Substitutions in a minibinder against ParE

The target was the plasmid stabilization system protein ParE from Prosthecobacter.

Target sequence: MTAPIYSRAAQGDLQDIWAYVAQHNPEAADALEADIRAEAEHLAALPTLGHRRRDLTRHDLWFRTVRKNYLIVYRVGTQLEIVRILHGARDAVHELH

Starting binder sequence: MKVDLSGFSRNAIVAILRQAYETMKEEVAELPPERRENAAYRLEKVARMAEIMVEALDEPDFDLSAAQENYRAEVERIFQ

Predicted structure:
């Protein structure tokens, strides 16, 4: 069982998500980050919890929603890689290319 | 950073926050090696928080006083 690897872009995504919430509610920001990281750990243990969207992007990308509004984009390999963490459907269209 | 930002122009606030960021980078580099990666991650979170605060300065209902207090608290958490 291996922890997920976060790409540099995914690390930045998570930092941005945290910062937007922390402006008004630092405790909620910490809780949100913890929830996203916990789901990434679940995906590392069982990658098929998510699904593929070949209509949106190239093959080999998987998707998992957290709290309805956040989308973990990941790649399954020898170690699971978190590629992006997006907020809402609006961000998903713009960030996958 | 102990400066109350509410008395400054946008350009001054940007300069103050950029200087604070560079100072904190130096302080992170001086931490014990085992703490540097986590502190650097937190520093970038706080830097993004500062950027969002600057972007919000033109919003009519933005509470700069509350935002800068949250920012200072997060800065303190970098170094615990």
């Amino acid at each position: 069982m291996t922890a997920p690897i976060y790409s540099r872009a995914a690390q930045g995504d998570l930092q941005d998500i945290w910062a937007y919430v922390a402006q008004h509610n630092p405790e909620a920001a910490d809780a949100l980050e913890a929830d996203i990281r916990a789901e990434a750990e679940h995906l590392a243990a069982l990658p098929t919890l998510g699904h593929r969207r070949r209509d949106l992007t190239r093959h080999d990308l998987w998707f998992r929603t957290v709290r309805k509004n956040y989308l973990i984009v990941y790649r399954v390999g020898t170690q699971l890689e978190i590629v992006r963490i997006l907020h809402g459907a609006r961000d998903a269209v713009h960030e996958l290319h | 950073m102990k400066v109350d930002l509410s008395g400054f122009s946008r350009n001054a606030i940007v300069a103050i926050l950029r200087q604070a960021y560079e100072t904190m980078k130096e302080e992170v580099a001086e931490l014990p090696p085992e703490r540097r990666e986590n502190a650097a991650y937190r520093l970038e979170k706080v830097a993004r928080m500062a950027e969002i605060m600057v972007e919000a300065l033109d919003e009519p209902d933005f509470d700069l006083s509350a935002a800068q207090e949250n920012y200072r608290a997060e800065v303190e958490r970098i170094f615990q």

All structures and binding effects were predicted by computation, and none was measured in an experiment.

The starting binder served as the first parent sequence, the best design so far. The first mutant had tyrosine in place of Glu44, which grazed target Gln15 from helix 2, and asparagine in place of Glu74, which lay against target Trp18 from helix 3. Predicted binding was greatly reduced. The model could not place the mutant reliably on ParE, so there were no new contacts to interpret.

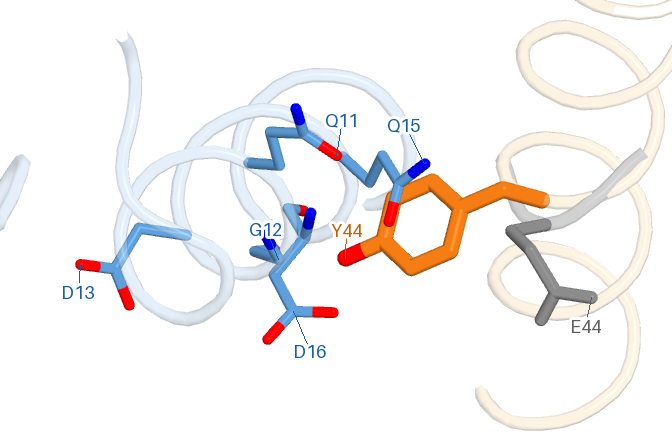
Tyrosine in place of binder Glu44 near target Gln15 and Asp16, with the old side chain gray, the new one orange and target residues blue. These views use one predicted model apiece and draw its polar contacts as dashes; some don't hold up in repeat predictions, and the text doesn't count them.

Next came methionine in place of Ile52 and of Asn70. The isoleucine had touched target Ala19, Tyr20 and Gln23, while the asparagine had met target Pro26 and hydrogen-bonded to the Gln23 backbone. Predicted affinity was much lower, and no dependable complex emerged. A methionine side chain cannot donate that hydrogen bond, which may have contributed.

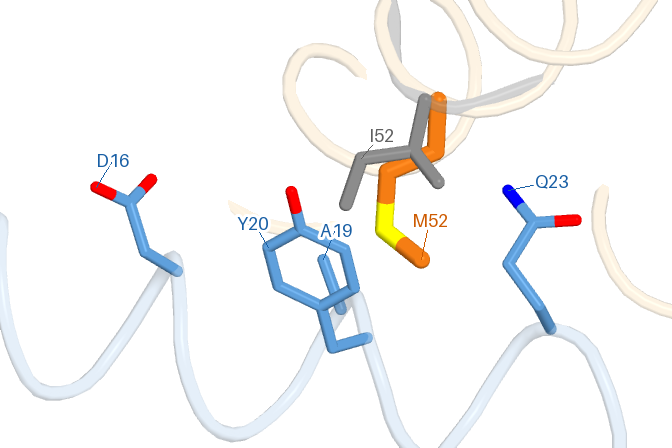
Methionine in place of binder Ile52, near target Ala19, Tyr20 and Gln23.

Arginine in place of Lys45 was paired with tyrosine in place of Arg77. Lys45 had rested on target Gln15 and Trp18 and formed a salt bridge with Glu33, while Arg77 had bridged to target Asp30. The pair was predicted to impair binding severely, leaving the binder's position uncertain. Arginine preserved the charge at 45, so the charge lost at 77 was a plausible, unproven cause.

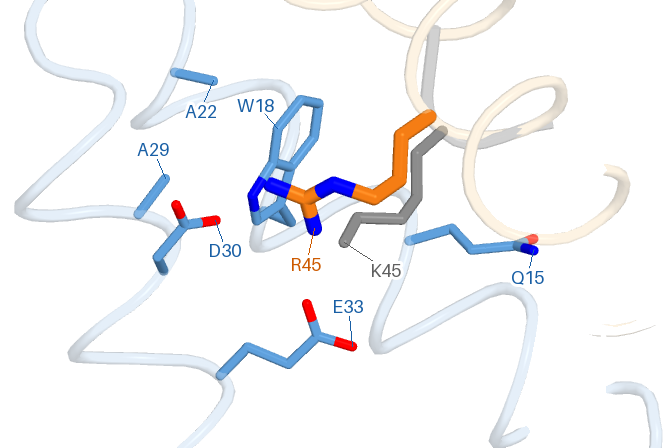
Arginine in place of binder Lys45, near target Gln15, Trp18 and Glu33.

The fourth mutant carried histidine in place of Tyr41 and tyrosine in place of Asn70. Tyr41 had contacted target Gln15 and hydrogen-bonded to Glu33 and Arg37, and Asn70 had met target Gln23 and Pro26. By the model, this mutant was far less likely to bind. It had no trustworthy bound structure, though a bulky ring at 70 might have crowded the target backbone.

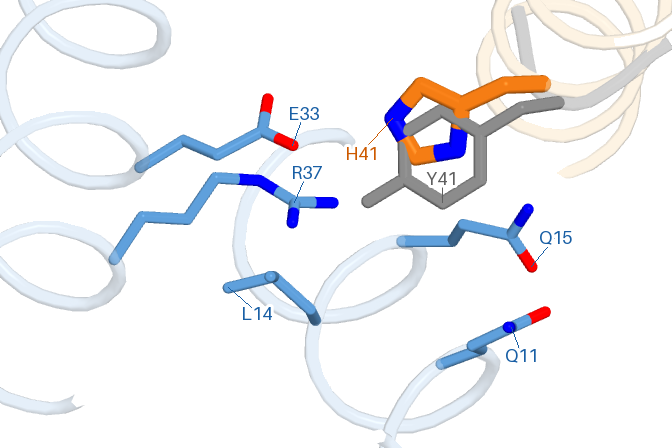
Histidine in place of binder Tyr41, near target Gln15, Glu33 and Arg37.

Leucine in place of Glu44 and tryptophan in place of Glu74 put hydrophobic groups where the glutamates had brushed target Gln15 and leaned on Trp18. Predicted affinity fell steeply, and the binding geometry was unresolved. Adding nonpolar surface was evidently not enough, perhaps because such side chains help only when their shapes fit.

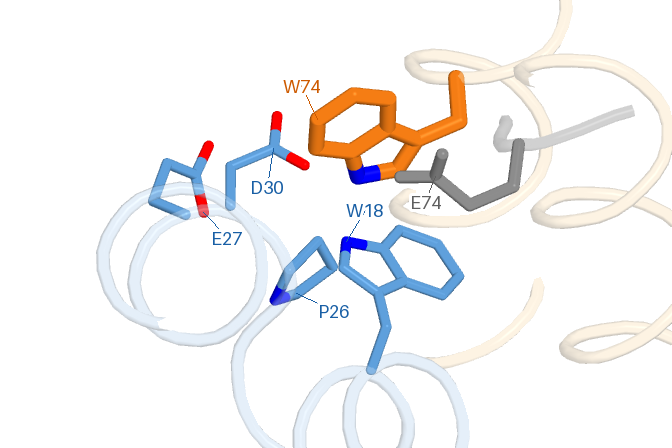
Tryptophan in place of binder Glu74, near target Trp18, Pro26 and Asp30.

Another mutant combined tyrosine in place of Phe62, a loop residue in faint contact with target Gln23, and phenylalanine in place of Asn70, the neighbor of target Gln23 and Pro26. Predicted binding was sharply reduced, with no reliable placement. All three replacements for Asn70 had exchanged a small amide for something larger, suggesting a shared cost, although none was tested alone.

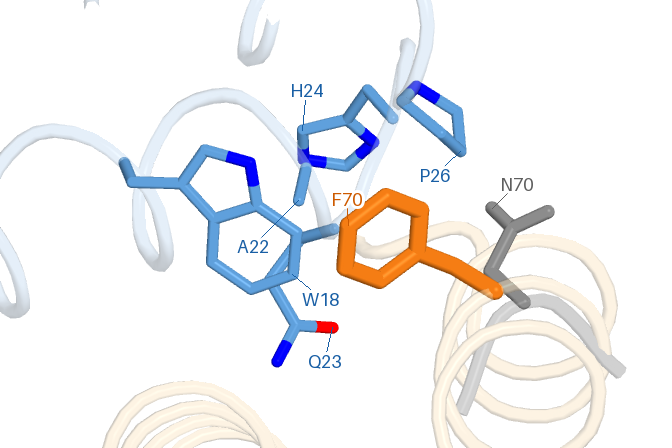
Phenylalanine in place of binder Asn70, near target Gln23 and Pro26.

Arginine in place of Glu44 reversed the charge beside target Gln15, while aspartate in place of Glu74 shortened the side chain lying on target Trp18. This mutant had far lower predicted affinity and no well-defined complex. Aspartate may have been too short to reach the tryptophan, or arginine too large for position 44.

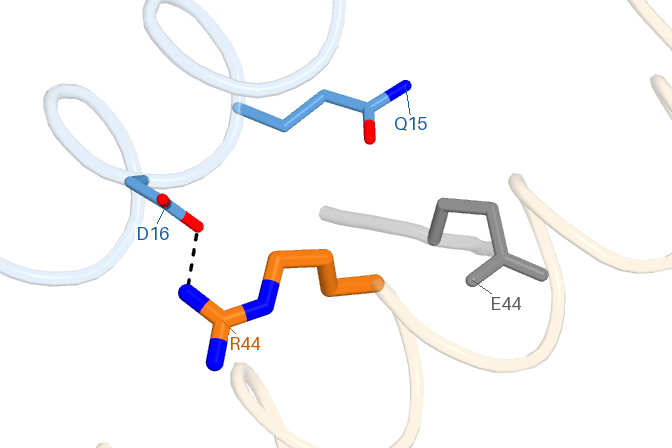
Arginine in place of binder Glu44, near target Gln15 and Asp16.

The eighth mutant had asparagine in place of Arg48 and threonine in place of Met49. Arg48 had touched target Ala19 and formed a salt bridge with Asp16, and Met49 had nestled against target Trp18, Ala22 and Gln23. The substitutions were predicted to impair binding greatly. No credible arrangement was found, but the shorter side chains probably sacrificed both charge pairing and packing.

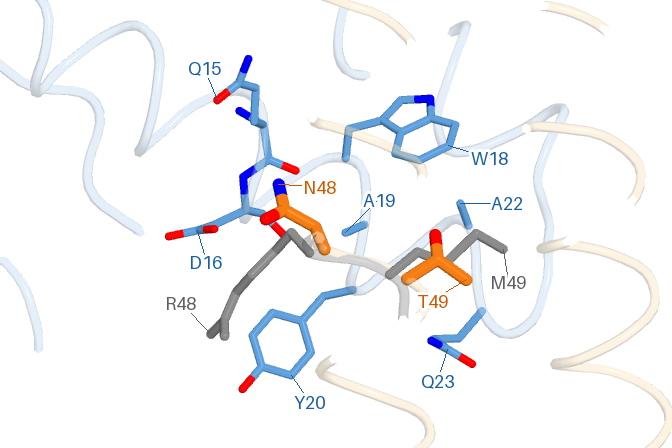
Asparagine and threonine in place of binder Arg48 and Met49, near target Asp16, Trp18 and Ala19.

Leucine in place of Lys45 and glutamate in place of Arg48 altered the salt-bridge partners of target Glu33 and Asp16. Predicted binding was reduced, though less drastically than in the earlier mutants. The loss of positive charge facing these acids could account for the decline, but without a dependable structure its smaller size went unexplained.

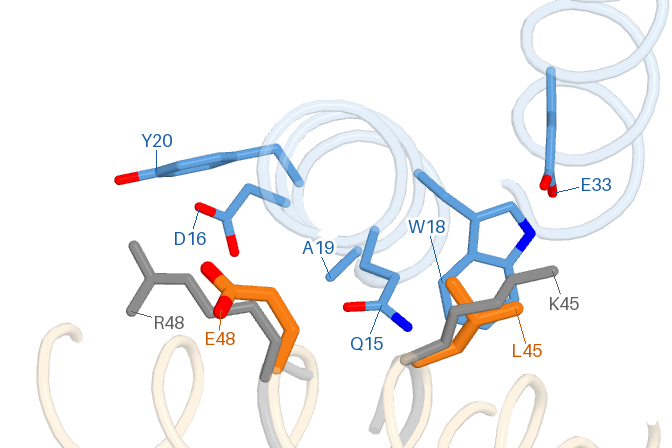
Leucine and glutamate in place of binder Lys45 and Arg48, near target Asp16, Trp18 and Glu33.

The tenth mutant had phenylalanine in place of Tyr41 and glycine in place of Glu44. This removed the hydroxyl that had hydrogen-bonded to target Glu33 and Arg37, along with the side chain that had skimmed target Gln15. Predicted affinity was much higher, and both substitutions entered the parent sequence.

Phe41 kept the packing and backbone hydrogen bond with target Gln15 and now also pressed against Gln11 and Leu14. Elsewhere, binder Arg48 gained contact with target Gln15, and binder Met49 lost contact with target Ala22. The nonpolar ring may have settled better against the leucine with no hydroxyl to satisfy. Glycine usually destabilizes a helix, but here it may have relieved crowding or repulsion near target Asp16. Neither substitution could be credited alone.

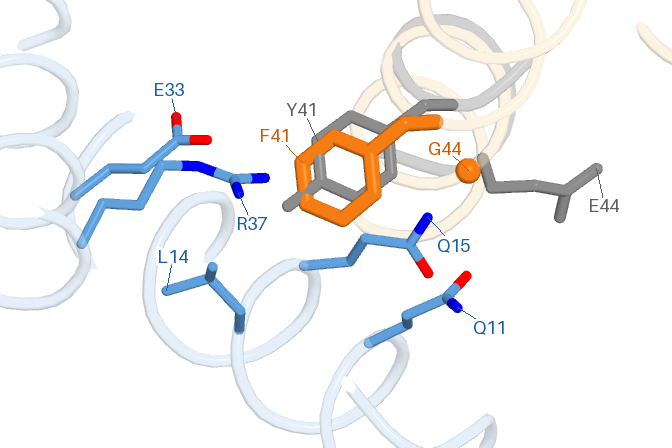
Phenylalanine and glycine in place of binder Tyr41 and Glu44, near target Gln11, Leu14 and Gln15.

Arginine in place of Met24, a helix 1 residue with no lasting target contact, was then combined with glutamate in place of Gly44, which only just reached target Gln15. The model rated the mutant far less likely to bind than the new parent sequence and gave it no firm position. Restoring the glutamate may have undone part of the gain, or a charge at 24 may have disturbed the binder's fold.

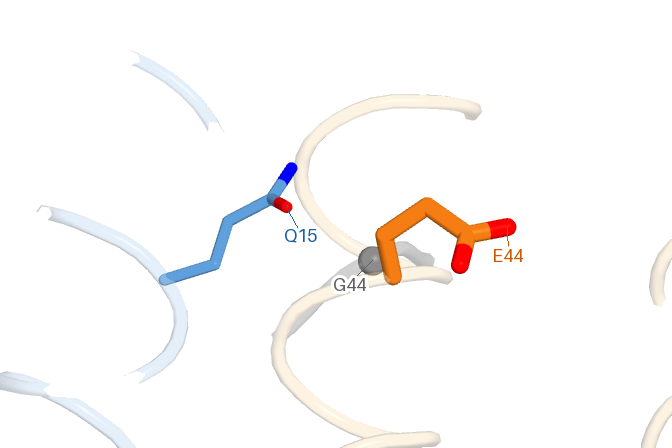
Glutamate in place of binder Gly44, near target Gln15.

The next mutant carried methionine in place of Ile52, which sat on target Ala19, Tyr20 and Gln23, and glutamate in place of Arg77, the partner of target Asp30. Predicted affinity dropped heavily, and no convincing complex formed. Turning a salt bridge into a pair of repelling acids was a likely contributor.

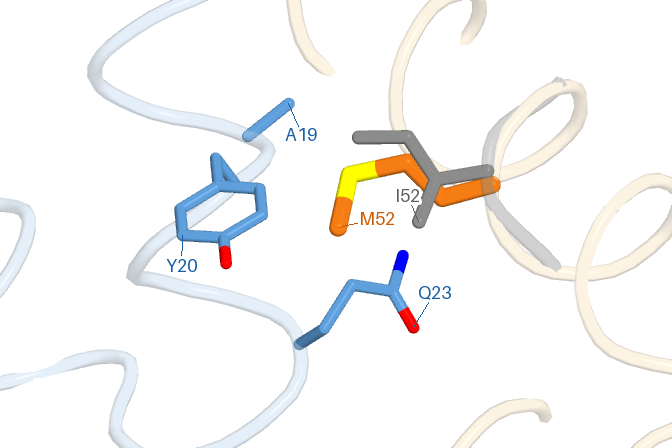
Methionine in place of binder Ile52, beside target Ala19, Tyr20 and Gln23.

Glutamate in place of Met53, which had no consistent target contact, accompanied valine in place of Glu74, which touched target Trp18. Together they were predicted to impair binding badly, and the interface could not be assigned. The new charge might have disrupted the binder's internal packing, while valine, which branches close to the backbone, tends to suit helices poorly.

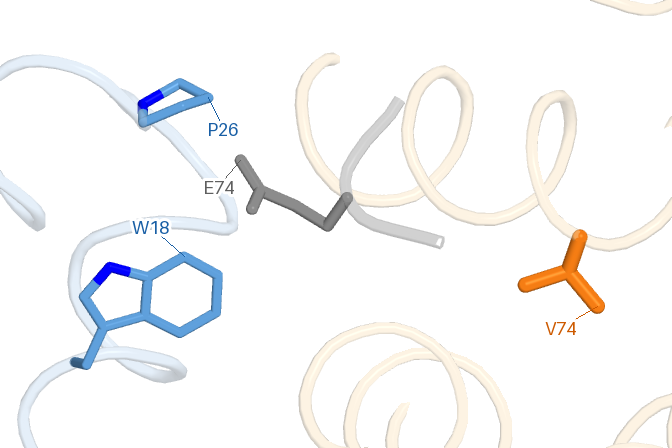
Valine in place of binder Glu74, near target Trp18 and Pro26.

The fourteenth mutant had lysine in place of Phe8, in a loop, and aspartate in place of Asn11, in helix 1. Neither old residue had maintained contact with ParE. Predicted binding was improved, and the parent sequence took on both substitutions.

The new residues also made no sustained contact with the target. Binder Arg48 lost its contact with target Gln15, and binder Glu74 now lay close to the similarly charged target Asp30. These contacts did not explain the improvement, which may have arisen indirectly through the binder's own structure.

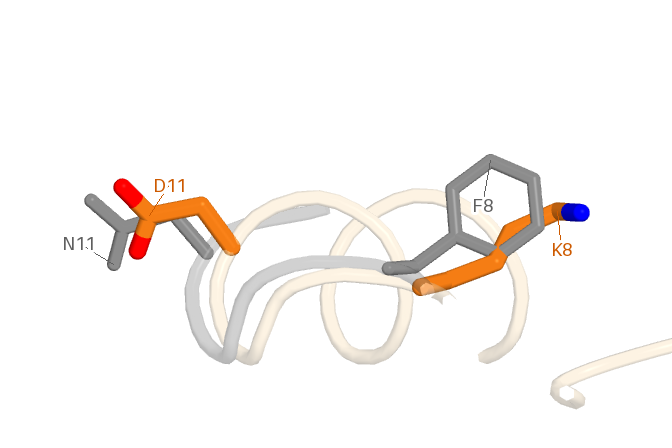
Lysine and aspartate in place of binder Phe8 and Asn11, with no target residue near enough to be drawn.

Lysine in place of Arg48 was tested with methionine in place of Ile52. The arginine had engaged target Asp16 and Ala19, and the isoleucine target Ala19, Tyr20 and Gln23. Predicted binding was essentially unchanged, so the parent sequence was retained.

Lys48 preserved the salt bridge to target Asp16 and touched Gln15 instead of Ala19. Met52 covered the same residues as isoleucine, and binder Phe41 gained contact with target Arg37. Conserving charge and hydrophobic character apparently sufficed. This also suggested that the earlier Met52 mutants had suffered mainly from their substitutions at 70 and 77, although their parent sequences differed.

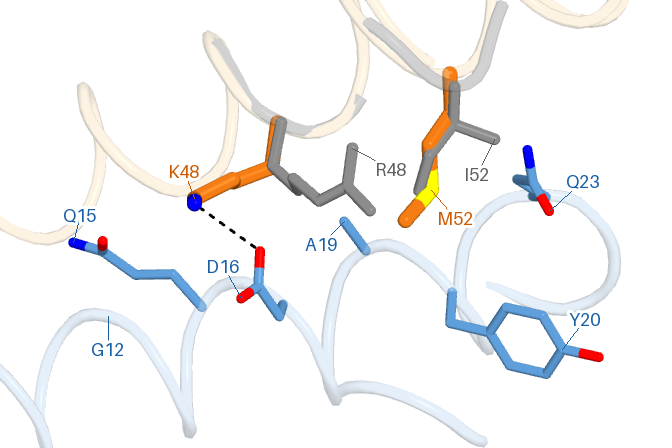
Lysine and methionine in place of binder Arg48 and Ile52, near target Asp16, Ala19 and Tyr20.

Arginine in place of Phe41 came with tyrosine in place of Glu74. Phe41 had lain against target Gln11, Leu14 and Gln15, and Glu74 against target Trp18, close to Asp30. Predicted affinity was far lower, with no settled binding mode. Any relief of repulsion at 74 was presumably outweighed by the added bulk there or by a charge facing target Leu14.

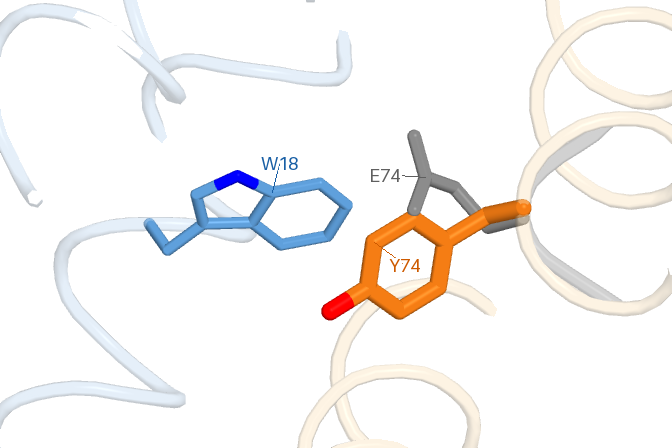
Tyrosine in place of binder Glu74, near target Trp18.

Tyrosine in place of Phe41 returned a hydroxyl to the ring touching target Leu14, and glutamate in place of Arg48 reversed the charge paired with target Asp16. By the model, binding became much less likely. The contacts could not be determined, but repulsion from Asp16 would fit both mutants that carried Glu48.

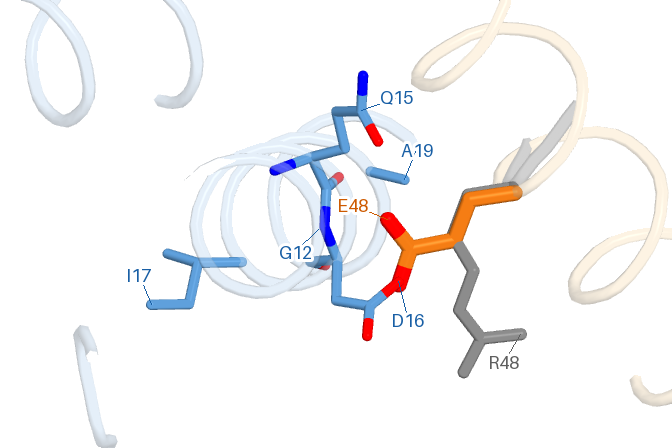
Glutamate in place of binder Arg48, near target Gln15, Asp16 and Ala19.

Methionine in place of Lys45 and tyrosine in place of Arg48 changed the residues bridging to target Glu33 and Asp16. Predicted binding was strongly reduced, and the binder had no clear position on ParE. Both replacements offered surface for packing, which suggested that size could not stand in for positive charge at one or both sites.

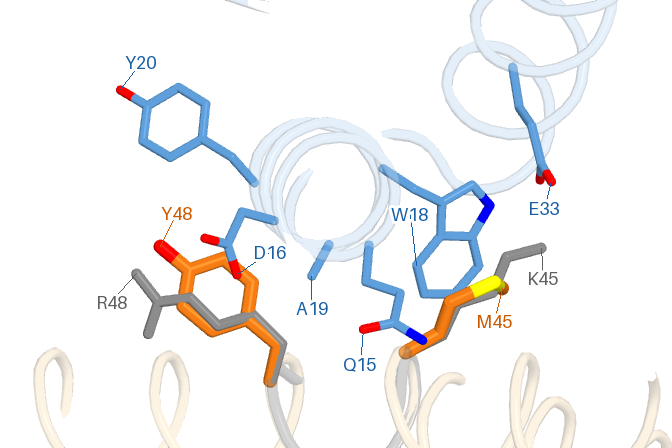
Methionine and tyrosine in place of binder Lys45 and Arg48, near target Asp16, Trp18 and Glu33.

Another mutant joined tyrosine in place of Phe41, which contacted target Gln11, Leu14 and Gln15, with asparagine in place of Ile52, which covered target Ala19, Tyr20 and Gln23. Its predicted affinity was much lower, and its modelled complex was unreliable. A short polar amide probably could not supply the packing that isoleucine or methionine had, and the restored hydroxyl may have added to the cost.

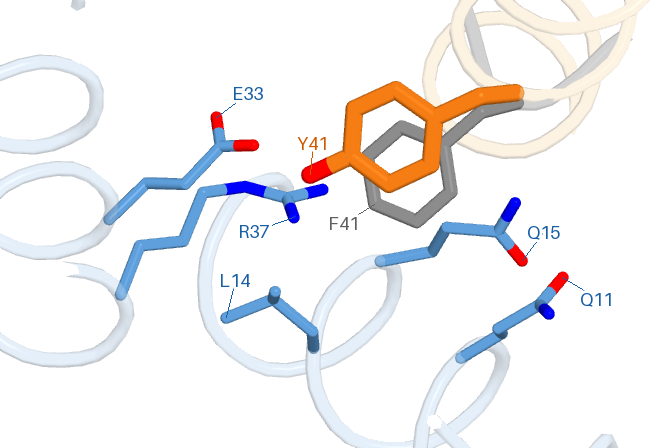
Tyrosine in place of binder Phe41, near target Gln11, Leu14 and Gln15.

The best design overall was the fourteenth mutant, which differed from the start by Lys8, Asp11, Phe41 and Gly44. Its predicted affinity was far higher than that of the starting binder, and its interface was modelled with confidence.

Final binder sequence: MKVDLSGKSRDAIVAILRQAYETMKEEVAELPPERRENAAFRLGKVARMAEIMVEALDEPDFDLSAAQENYRAEVERIFQ

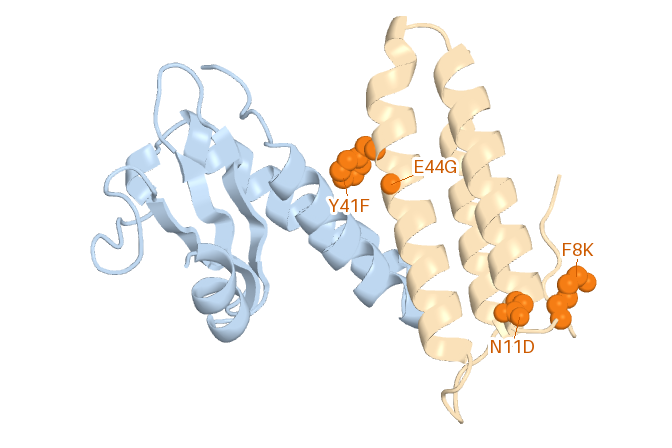
The whole final complex, with the target pale blue, the binder pale orange and the side chains that differ from the start as orange spheres.

The predictions favored an interface carried mainly by binder helix 2, with nonpolar packing supported by salt bridges. For packing, they favored phenylalanine at 41 against target Gln11, Leu14 and Gln15, together with glycine at 44, as well as methionine at 49 on target Trp18 and isoleucine or methionine at 52 over target Ala19, Tyr20 and Gln23. For charge, they favored lysine at 45 facing target Glu33, arginine or lysine at 48 facing target Asp16, and arginine at 77 facing target Asp30. In helix 3, Asn70 beside target Pro26 and Glu74 on target Trp18 were best retained. Away from the interface, Lys8 and Asp11 were favored as a pair.

The predictions disfavored mutants that removed or reversed those positive charges, enlarged position 70, put short polar residues at 49 or 52, replaced Phe41 with a more polar residue, or introduced charges in place of Met24 or Met53. Because every mutant carried two substitutions, each preference at a single position remained an inference.